Client: The target is the bacterial large ribosomal subunit protein bL21: MYAVIESGGKQHRVVEGETLKLEKIDVPTGGSIEFDRVLLIGGDSVKIGTPLVAGGKVTAEVVAHGRHGKIKIVKFNRRKHYRRETGHRQWYTEVKITGITA

The starting nanobody, numbered sequentially along its chain, is: QVQLVESGGGLVQPGGSLRLSCAASGFTLDDAENYWVRQAPGKGPEWLSHMEPNSDDAKYTDSVKGRFTISRDNAKNTLYLQMNSLKPDDTAVYYCVALNFGGPVEIYWGQGTQVTVSS

The two are predicted to dock like this:
């Protein structure tokens, strides 16, 4: 059984027990999340929403918060004048899917 | 520019047959889950059948098992629904739906084709 949820303006196909990275969610690590924007629940049979599946819910637990990796651009002067690192990162929330309810 | 275009609907007598087609453009059907869904007047959407990506495996709801057959022609990027032994209760707008996994996950819907089963 799987679901398609909408979170952070993106759609995600999820299964129970899966870990995935989502757009930042303001819930502490170890906290519970309930996703109520469920677009589709699939498996042996399918429920499709227009746009939301009635009664559809997906539960998760926050595993971690982090920042996506960056490409380091390290510039050195030959005289070792200074070292500067620059990067741009986006925050994510990593969750484990704990349940899918139709 | 993703498009799903259904065709092949129409008026048919009970016991008759129709073959629906769904031509896809802007993505590859074989990389997606492909569904047939219908909506009768005053009712919510009803899933009928789907095919898995990269597979000939198909699933059917109980009410159409043995009467409807889903198939996919990858060379034409087209999904089909062969409907046999049609009943008045099969009257609905039939939609082609795809859940695309290539790139961002997204659900695409066609415009629908009307099927009317009546004497």
């Amino acid at each position: 059984m799987y679901a398609v949820i909408e979170s952070g303006g993106k759609q995600h196909r999820v299964v129970e027990g899966e870990t995935l990275k989502l757009e930042k969610i303001d819930v502490p690590t170890g906290g519970s999340i309930e996703f109520d924007r469920v677009l589709l629940i699939g498996g042996d049979s399918v429920k499709i929403g227009t746009p939301l599946v009635a009664g559809g819910k997906v539960t998760a637990e926050v595993v971690a918060h982090g920042r996506h990796g960056k490409i380091k651009i390290v510039k050195f002067n030959r005289r070792k004048h200074y070292r500067r690192e620059t990067g741009h990162r986006q925050w994510y929330t990593e969750v484990k899917i704990t349940g899918i309810t139709a | 520019q993703v498009q799903l275009v259904e065709s092949g609907g129409g008026l048919v007598q009970p016991g008759g047959s129709l073959r629906l087609s769904c031509a896809a453009s802007g993505f590859t059907l074989d990389d997606a889950e492909n569904y047939w869904v219908r909506q009768a007047p005053g009712k919510g959407p009803e899933w009928l059948s789907h095919m898995e990506p990269n597979s000939d495996d198909a699933k059917y709801t109980d009410s159409v098992k043995g009467r409807f057959t889903i198939s996919r022609d990858n060379a034409k990027n087209t999904l089909y629904l062969q409907m046999n032994s049609l009943k008045p209760d099969d009257t609905a707008v039939y939609y082609c739906v795809a859940l695309n996994f290539g790139g961002p996950v997204e659900i695409y819907w066609g415009q629908g084709t009307q099927v009317t089963v009546s004497s």

Consultant: All the structures and binding effects here come from computation, not from measurement.

Client: Could Glu33Leu, Leu99Arg, Phe101His and Val105Pro together weaken the nanobody's interaction with the target?

Consultant: Yes, they likely weaken it greatly. In the parent, Glu33 in CDR1 hydrogen-bonds to the target's Tyr2 and forms a salt bridge with its Arg13. In CDR3, Leu99, Phe101 and Val105 rest against the target's Val4, Arg13 and Gln11, respectively. The variant has no reliable modelled pose. Trading an acid for a base near Arg13 may hurt, but no single change can be blamed.

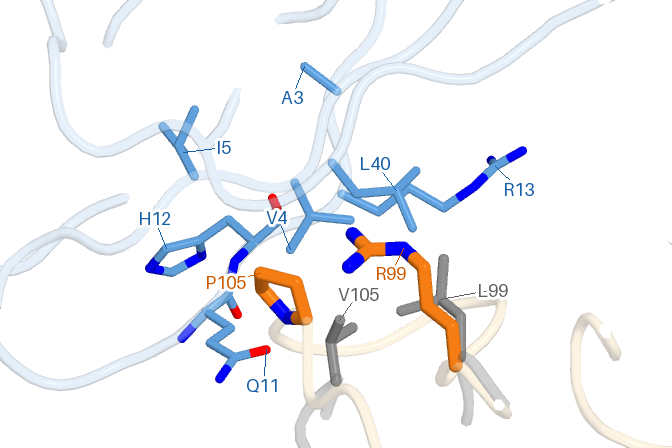
Val105Pro and Leu99Arg are laid onto the parent's pose near target Val4, Gln11 and Arg13, with old side chains gray, new ones orange and target residues blue. In every panel, a dashed line is a polar contact in that particular model; the text goes by what most predictions agree on, which may be fewer bonds.

Client: Suppose I claim that the Glu106Arg variant binds better than the parent. Do you agree?

Consultant: I agree, it is predicted to bind better. This CDR3 residue only grazes the target's Gln11, whether it is glutamate or arginine. The charge reversal may matter, but the contacts don't explain the gain. Arg106 is carried forward in the new parent.

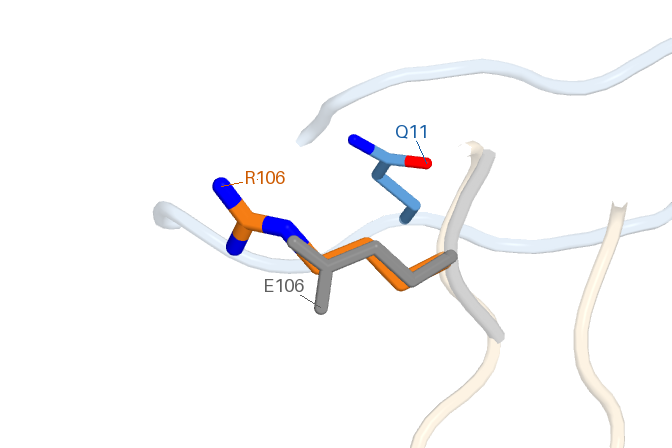
Glu106Arg is shown beside target Gln11.

Client: Does Leu99Pro give better affinity than the parent has?

Consultant: No, poorer predicted affinity. Leucine lies against the target's Val4, whereas proline meets its Leu40. The binder's Phe101 picks up target Tyr2 and Val4, but Glu33 loses its salt bridge and framework Trp47 leaves target Ser45. Proline's short, rigid ring probably cannot fill the space as leucine does.

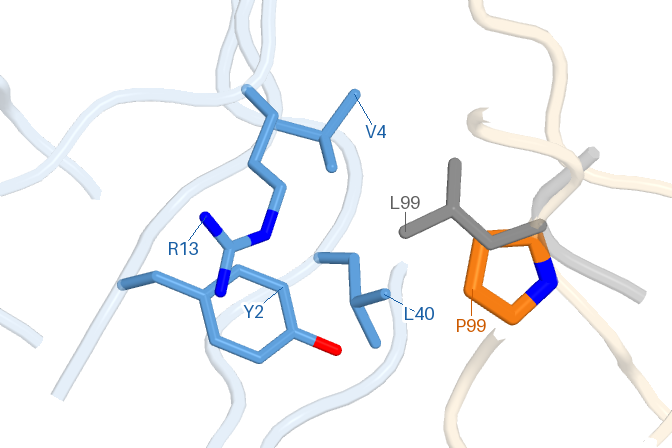
Leu99Pro is shown with target Tyr2, Val4, Arg13 and Leu40.

Client: How would you classify Leu99Phe: affinity-enhancing, affinity-reducing or neutral?

Consultant: Strongly affinity-reducing, by prediction. Leucine's contact with target Val4 gives way to a complex that cannot be placed with confidence. Both side chains are hydrophobic, so I infer that shape matters here, with a broad, flat ring fitting poorly. Leu99 stays.

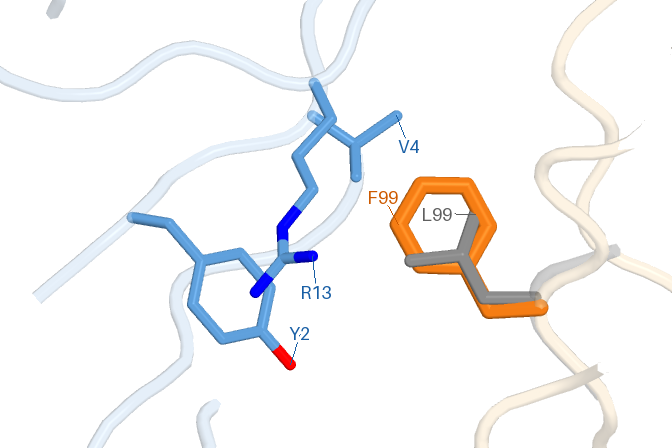
Leu99Phe is shown near target Tyr2, Val4 and Arg13.

Client: Might Glu33Asp, Tyr35Phe, Lys59Leu and Leu99Met together weaken the interaction?

Consultant: Yes, a large weakening is expected. The shorter Asp33 has no lasting contact with the target. At position 35 in CDR1, phenylalanine keeps target Leu40 and Val46 and adds Ile48, but lacks the hydroxyl that bonds to Tyr2. In CDR2, Leu59 still touches target Asp44 but cannot form lysine's salt bridge. Met99 shifts from target Val4 to Tyr2, and the binder's Ile107 loses its backbone hydrogen bond to Gln11. These polar losses plausibly add up, though their shares are unknown.

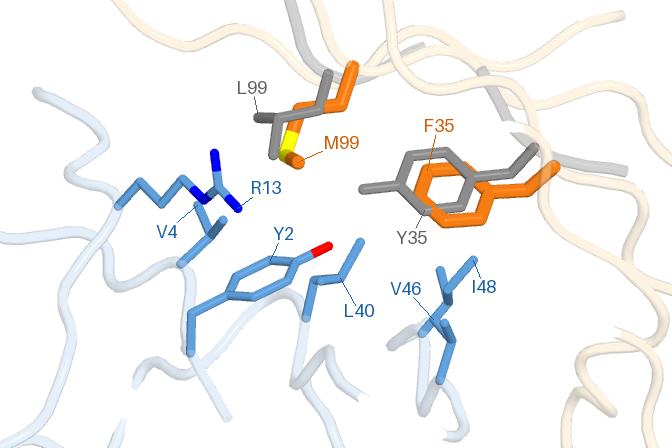
Tyr35Phe and Leu99Met are shown with target Tyr2, Val4, Leu40 and Val46.

Client: My claim is that Tyr35Lys, Leu99Phe, Arg106Lys and Ile107Leu make a better binder than the parent. Agree or disagree?

Consultant: Disagree; it is predicted to bind far worse. The parent's Tyr35 and Ile107 both lie against target Leu40, part of a hydrophobic surface where lysine's charge could be costly. No dependable pose emerges to check that. Leu99Phe is damaging alone and might suffice, so this says little about the other changes.

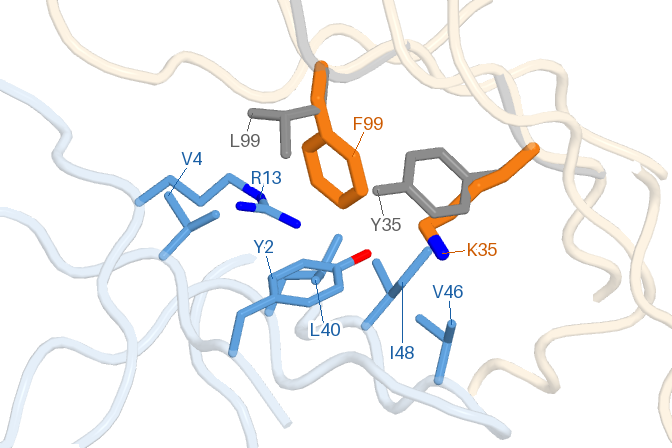
Tyr35Lys and Leu99Phe are laid onto the parent's pose near target Tyr2, Val4, Leu40 and Val46.

Client: Do Tyr35Phe, Leu99Tyr, Phe101Tyr and Arg106Val improve on the parent's affinity?

Consultant: No, computed affinity is much poorer. The variant removes the hydroxyl that bonds to target Tyr2 and puts a ring where leucine meets Val4. That echoes Leu99Phe, but with combined changes and an uncertain pose, the cause stays open.

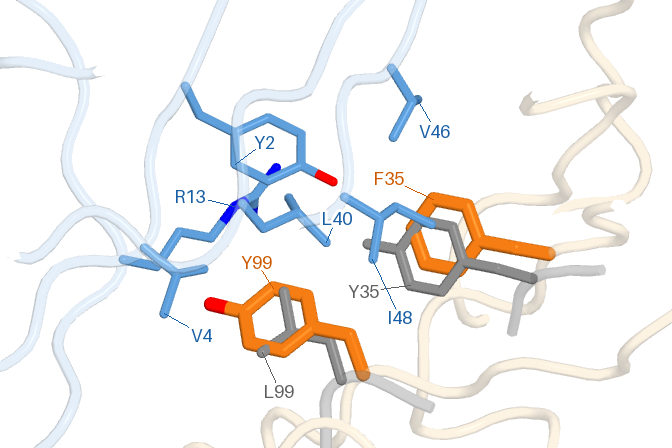
Tyr35Phe and Leu99Tyr are shown near target Tyr2, Val4, Leu40 and Val46.

Client: Is the combination of Glu33Asp, Tyr35Leu, His50Tyr and Ile107Leu enhancing, reducing or neutral?

Consultant: It is predicted to reduce affinity sharply. Asp33 keeps the hydrogen bond to target Tyr2 but loses the Arg13 salt bridge. Leu35 retains target Val46 while giving up Tyr2 and Leu40. Leu107 keeps its backbone bond but leaves target Val4. There are gains: Tyr50 in CDR2 bonds to the backbone of target Gly43, and Trp47 to that of Val46. They apparently cannot offset the losses, which I can't rank from this variant.

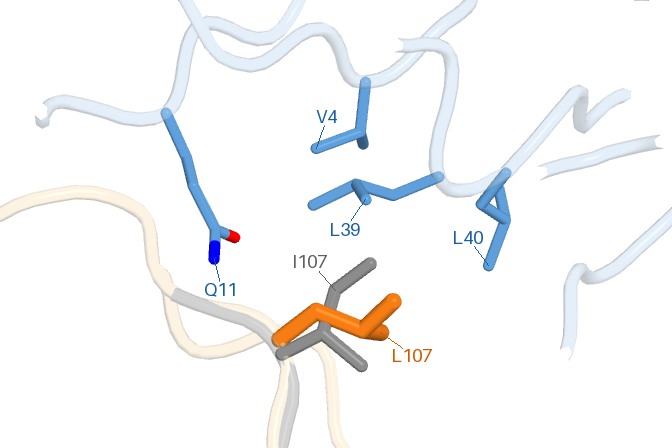
Ile107Leu is shown with target Val4, Gln11, Leu39 and Leu40.

Client: Could Tyr35Asp alone weaken the interaction?

Consultant: Yes, it likely weakens it severely. Tyrosine bonds to target Tyr2 and covers Leu40 and Val46, while aspartate only brushes Val46. The binder's Leu99 slides from target Val4 to Leu40, Phe101 picks up Tyr2 and Val4, and the Glu33 and Lys59 salt bridges vanish. A small, charged side chain seems ill suited to this greasy patch, so Tyr35 stays.

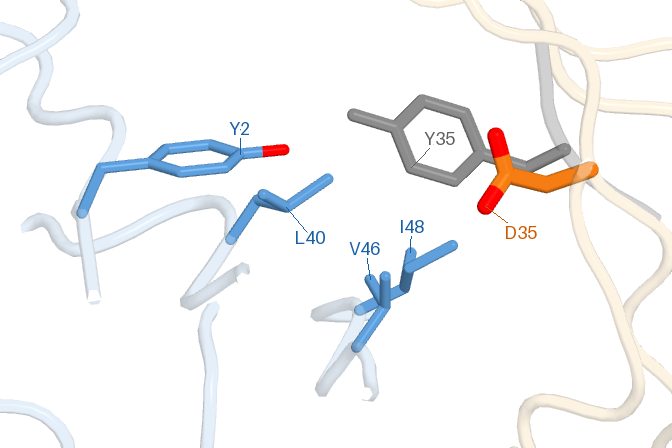
Tyr35Asp is shown with target Tyr2, Leu40, Val46 and Ile48.

Client: Say I claim His50Phe binds better than the parent. Would you agree?

Consultant: I disagree; it binds worse in the predictions. Histidine sits at the fringe of target Gly43 and Val46, and phenylalanine presses more firmly on Val46. Yet Glu33 loses its salt bridge and Trp47 its contact with target Ser45, although Leu99 gains Tyr2. The larger ring may improve one contact by nudging the rest out of place.

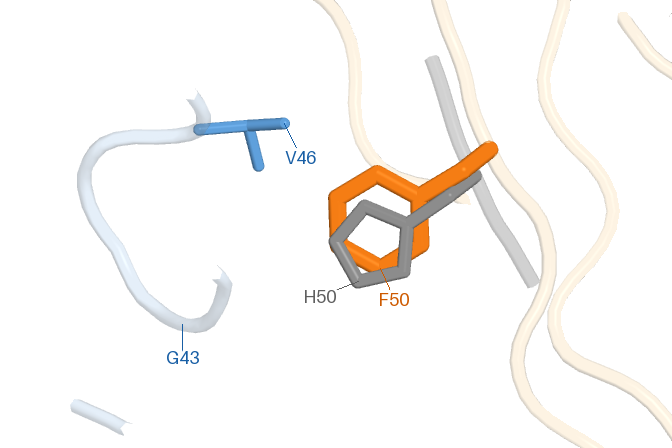
His50Phe is shown beside target Gly43 and Val46.

Client: Does Val105Leu raise affinity above the parent's?

Consultant: No, predicted affinity is about equal. Leucine keeps valine's contact with target Gln11 and extends to Arg13. There is apparently room for it, but touching another polar side chain brings no clear benefit. The parent keeps Val105.

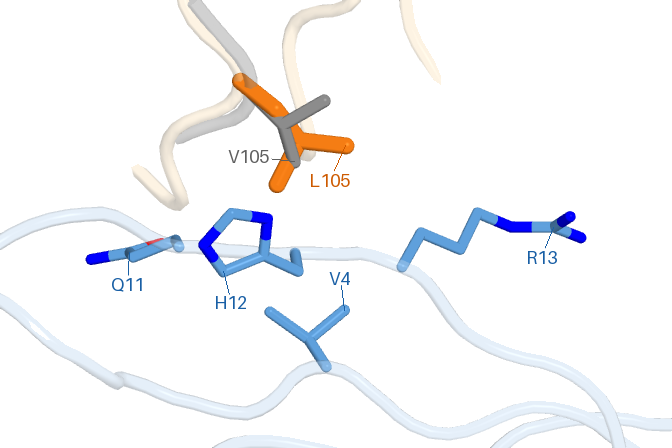
Val105Leu is shown with target Val4, Gln11, His12 and Arg13.

Client: Where does Ile107Leu alone fall: enhancing, reducing or neutral?

Consultant: Affinity-enhancing, as modelled. This CDR3 residue keeps its backbone hydrogen bond to target Gln11 and its contact with Leu40, while letting go of Val4 and Leu39. Framework Pro45 gains target Gly49. Moving the side chain's branch point may let the binder seat better, though the contacts don't settle it. Leu107 joins the parent, which shows how the earlier combinations could hide a helpful change.

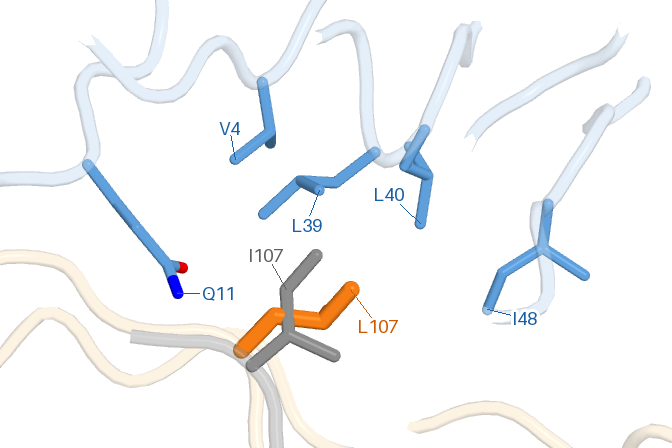
Ile107Leu is shown with target Val4, Gln11, Leu39, Leu40 and Ile48.

Client: With Leu107 in place, could Tyr35Asp weaken the interaction?

Consultant: Yes, the predicted loss is again large, and now no trustworthy pose is found. The ring against target Leu40 and Val46 and the hydroxyl bonded to Tyr2 are both removed. Tyrosine appears important in either background.

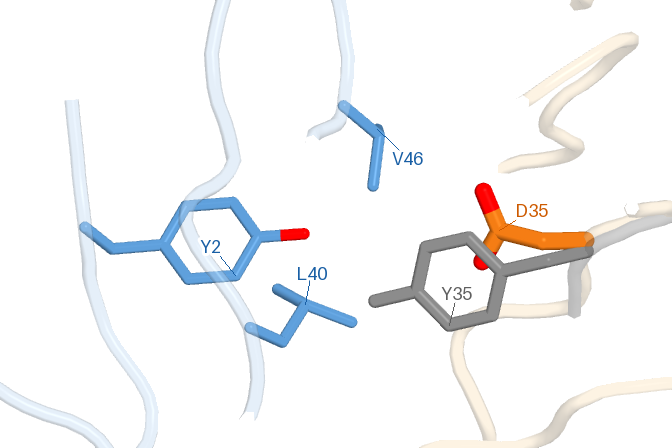
Tyr35Asp is shown near target Tyr2, Leu40 and Val46.

Client: I put it to you that Asp30Tyr is a better binder than the parent. Agree?

Consultant: Disagree; it is expected to be about equal. Neither residue at this CDR1 position stays in touch with the target, which probably explains why such different chemistry matters so little. It is not carried forward.

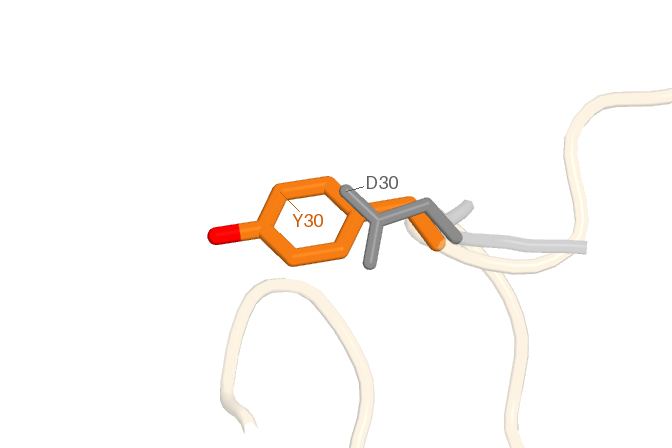
Asp30Tyr is shown with no target residue close enough to draw.

Client: Does Leu99Asp give better affinity than the parent has?

Consultant: No, far poorer predicted affinity. Leucine nestles against target Val4, but aspartate hardly reaches Val4 or Arg13, and no salt bridge appears. Leu107 gains target Leu39 while Pro45 loses Gly49. Together with proline and phenylalanine, this suggests the site needs both leucine's nonpolar character and its shape.

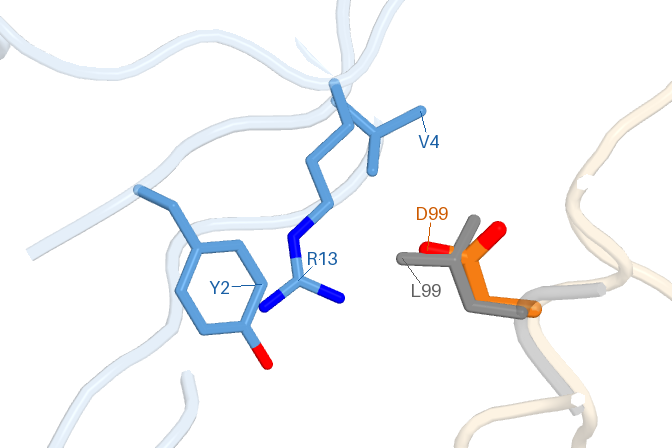
Leu99Asp is shown with target Tyr2, Val4 and Arg13.

Client: Would you call Ser55Thr enhancing, reducing or neutral?

Consultant: Neutral, by prediction. This CDR2 position makes no persistent target contact before or after, so the extra methyl group presumably has nothing to meet. Ser55 remains.

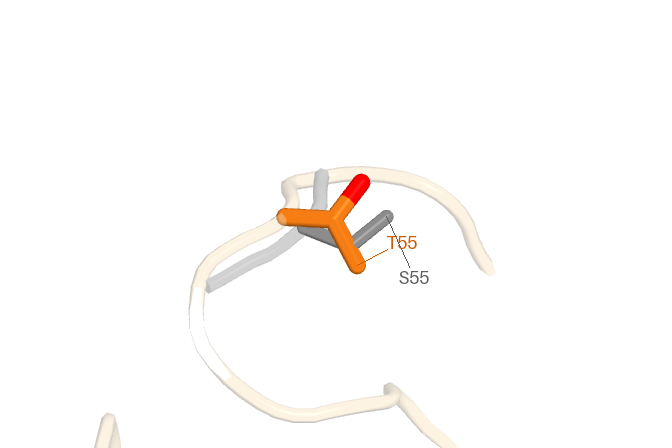
Ser55Thr is shown with no target residue near enough to draw.

Client: Could Asp30Tyr, Pro53Ala, Asn54Tyr and Phe101Leu together weaken the interaction?

Consultant: Unlikely; they should strengthen it, and this variant becomes the parent. Position 30 and CDR2 positions 53 and 54 still make no stable target contact, while Leu101 lies against target Arg13 as phenylalanine did. Val105 gains target His12, but Glu33 loses its hydrogen bond to Tyr2 and Pro45 leaves Gly49. Asp30Tyr is about neutral alone, and the others are never isolated. The loops may settle more favorably, but the contacts offer no clear explanation.

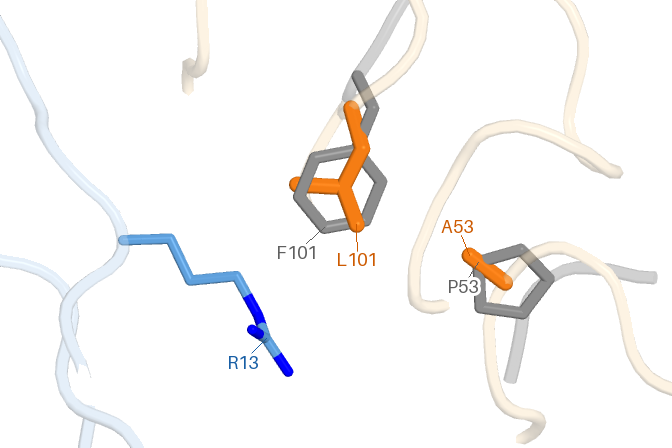
Phe101Leu and Pro53Ala are shown with target Arg13.

Client: Which design comes out best overall?

Consultant: That one. It carries Asp30Tyr, Pro53Ala, Asn54Tyr, Phe101Leu, Glu106Arg and Ile107Leu, has a confidently modelled interface, and is predicted to bind far better than the start.

Its sequence is: QVQLVESGGGLVQPGGSLRLSCAASGFTLYDAENYWVRQAPGKGPEWLSHMEAYSDDAKYTDSVKGRFTISRDNAKNTLYLQMNSLKPDDTAVYYCVALNLGGPVRLYWGQGTQVTVSS

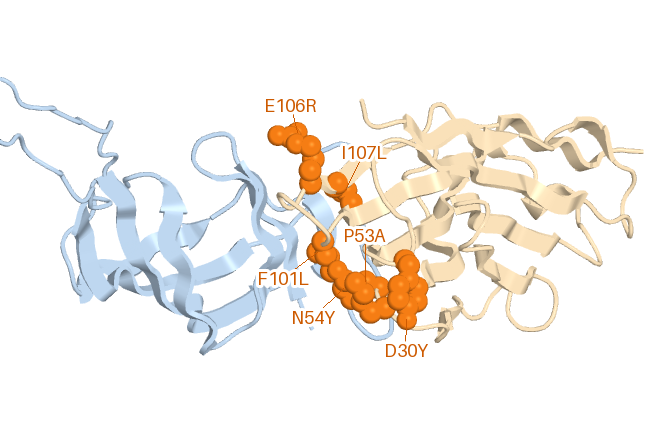
The whole final complex is shown with the target pale blue, the binder pale orange and the side chains that differ from the start as orange spheres.

Client: So what does this target want from a binder?

Consultant: The predictions favor well-fitted hydrophobic side chains supported by polar contacts. The clearest preferences are tyrosine at binder position 35, covering target Leu40 and Val46 while bonding to Tyr2, and leucine at 99, against Val4 and Arg13. Leucine is also favored at 107, where it meets Leu40 and its backbone bonds to Gln11. Leu101 and Val105 lie along the target's Gln11 to Arg13 strand, though leucine serves about as well as valine at 105.

Along the target's Asp44 to Thr50 loop, Lys59 supplies a salt bridge to Asp44, Trp47 and His50 meet Val46, and the binder's Val37, Pro45, Val97 and Trp109 surround Ile48. Most of these are not varied alone, so their value is inferred from the structure. Arginine is preferred to glutamate at 106 for unclear reasons, while Glu33's early contacts seem dispensable in the best design.

The predictions argue against aspartate at 35 or 99, proline or phenylalanine at 99, and phenylalanine at 50. They show little gain from the lone changes at 30 and 55, away from the interface, and a new contact seems worth having only if the surrounding fit survives.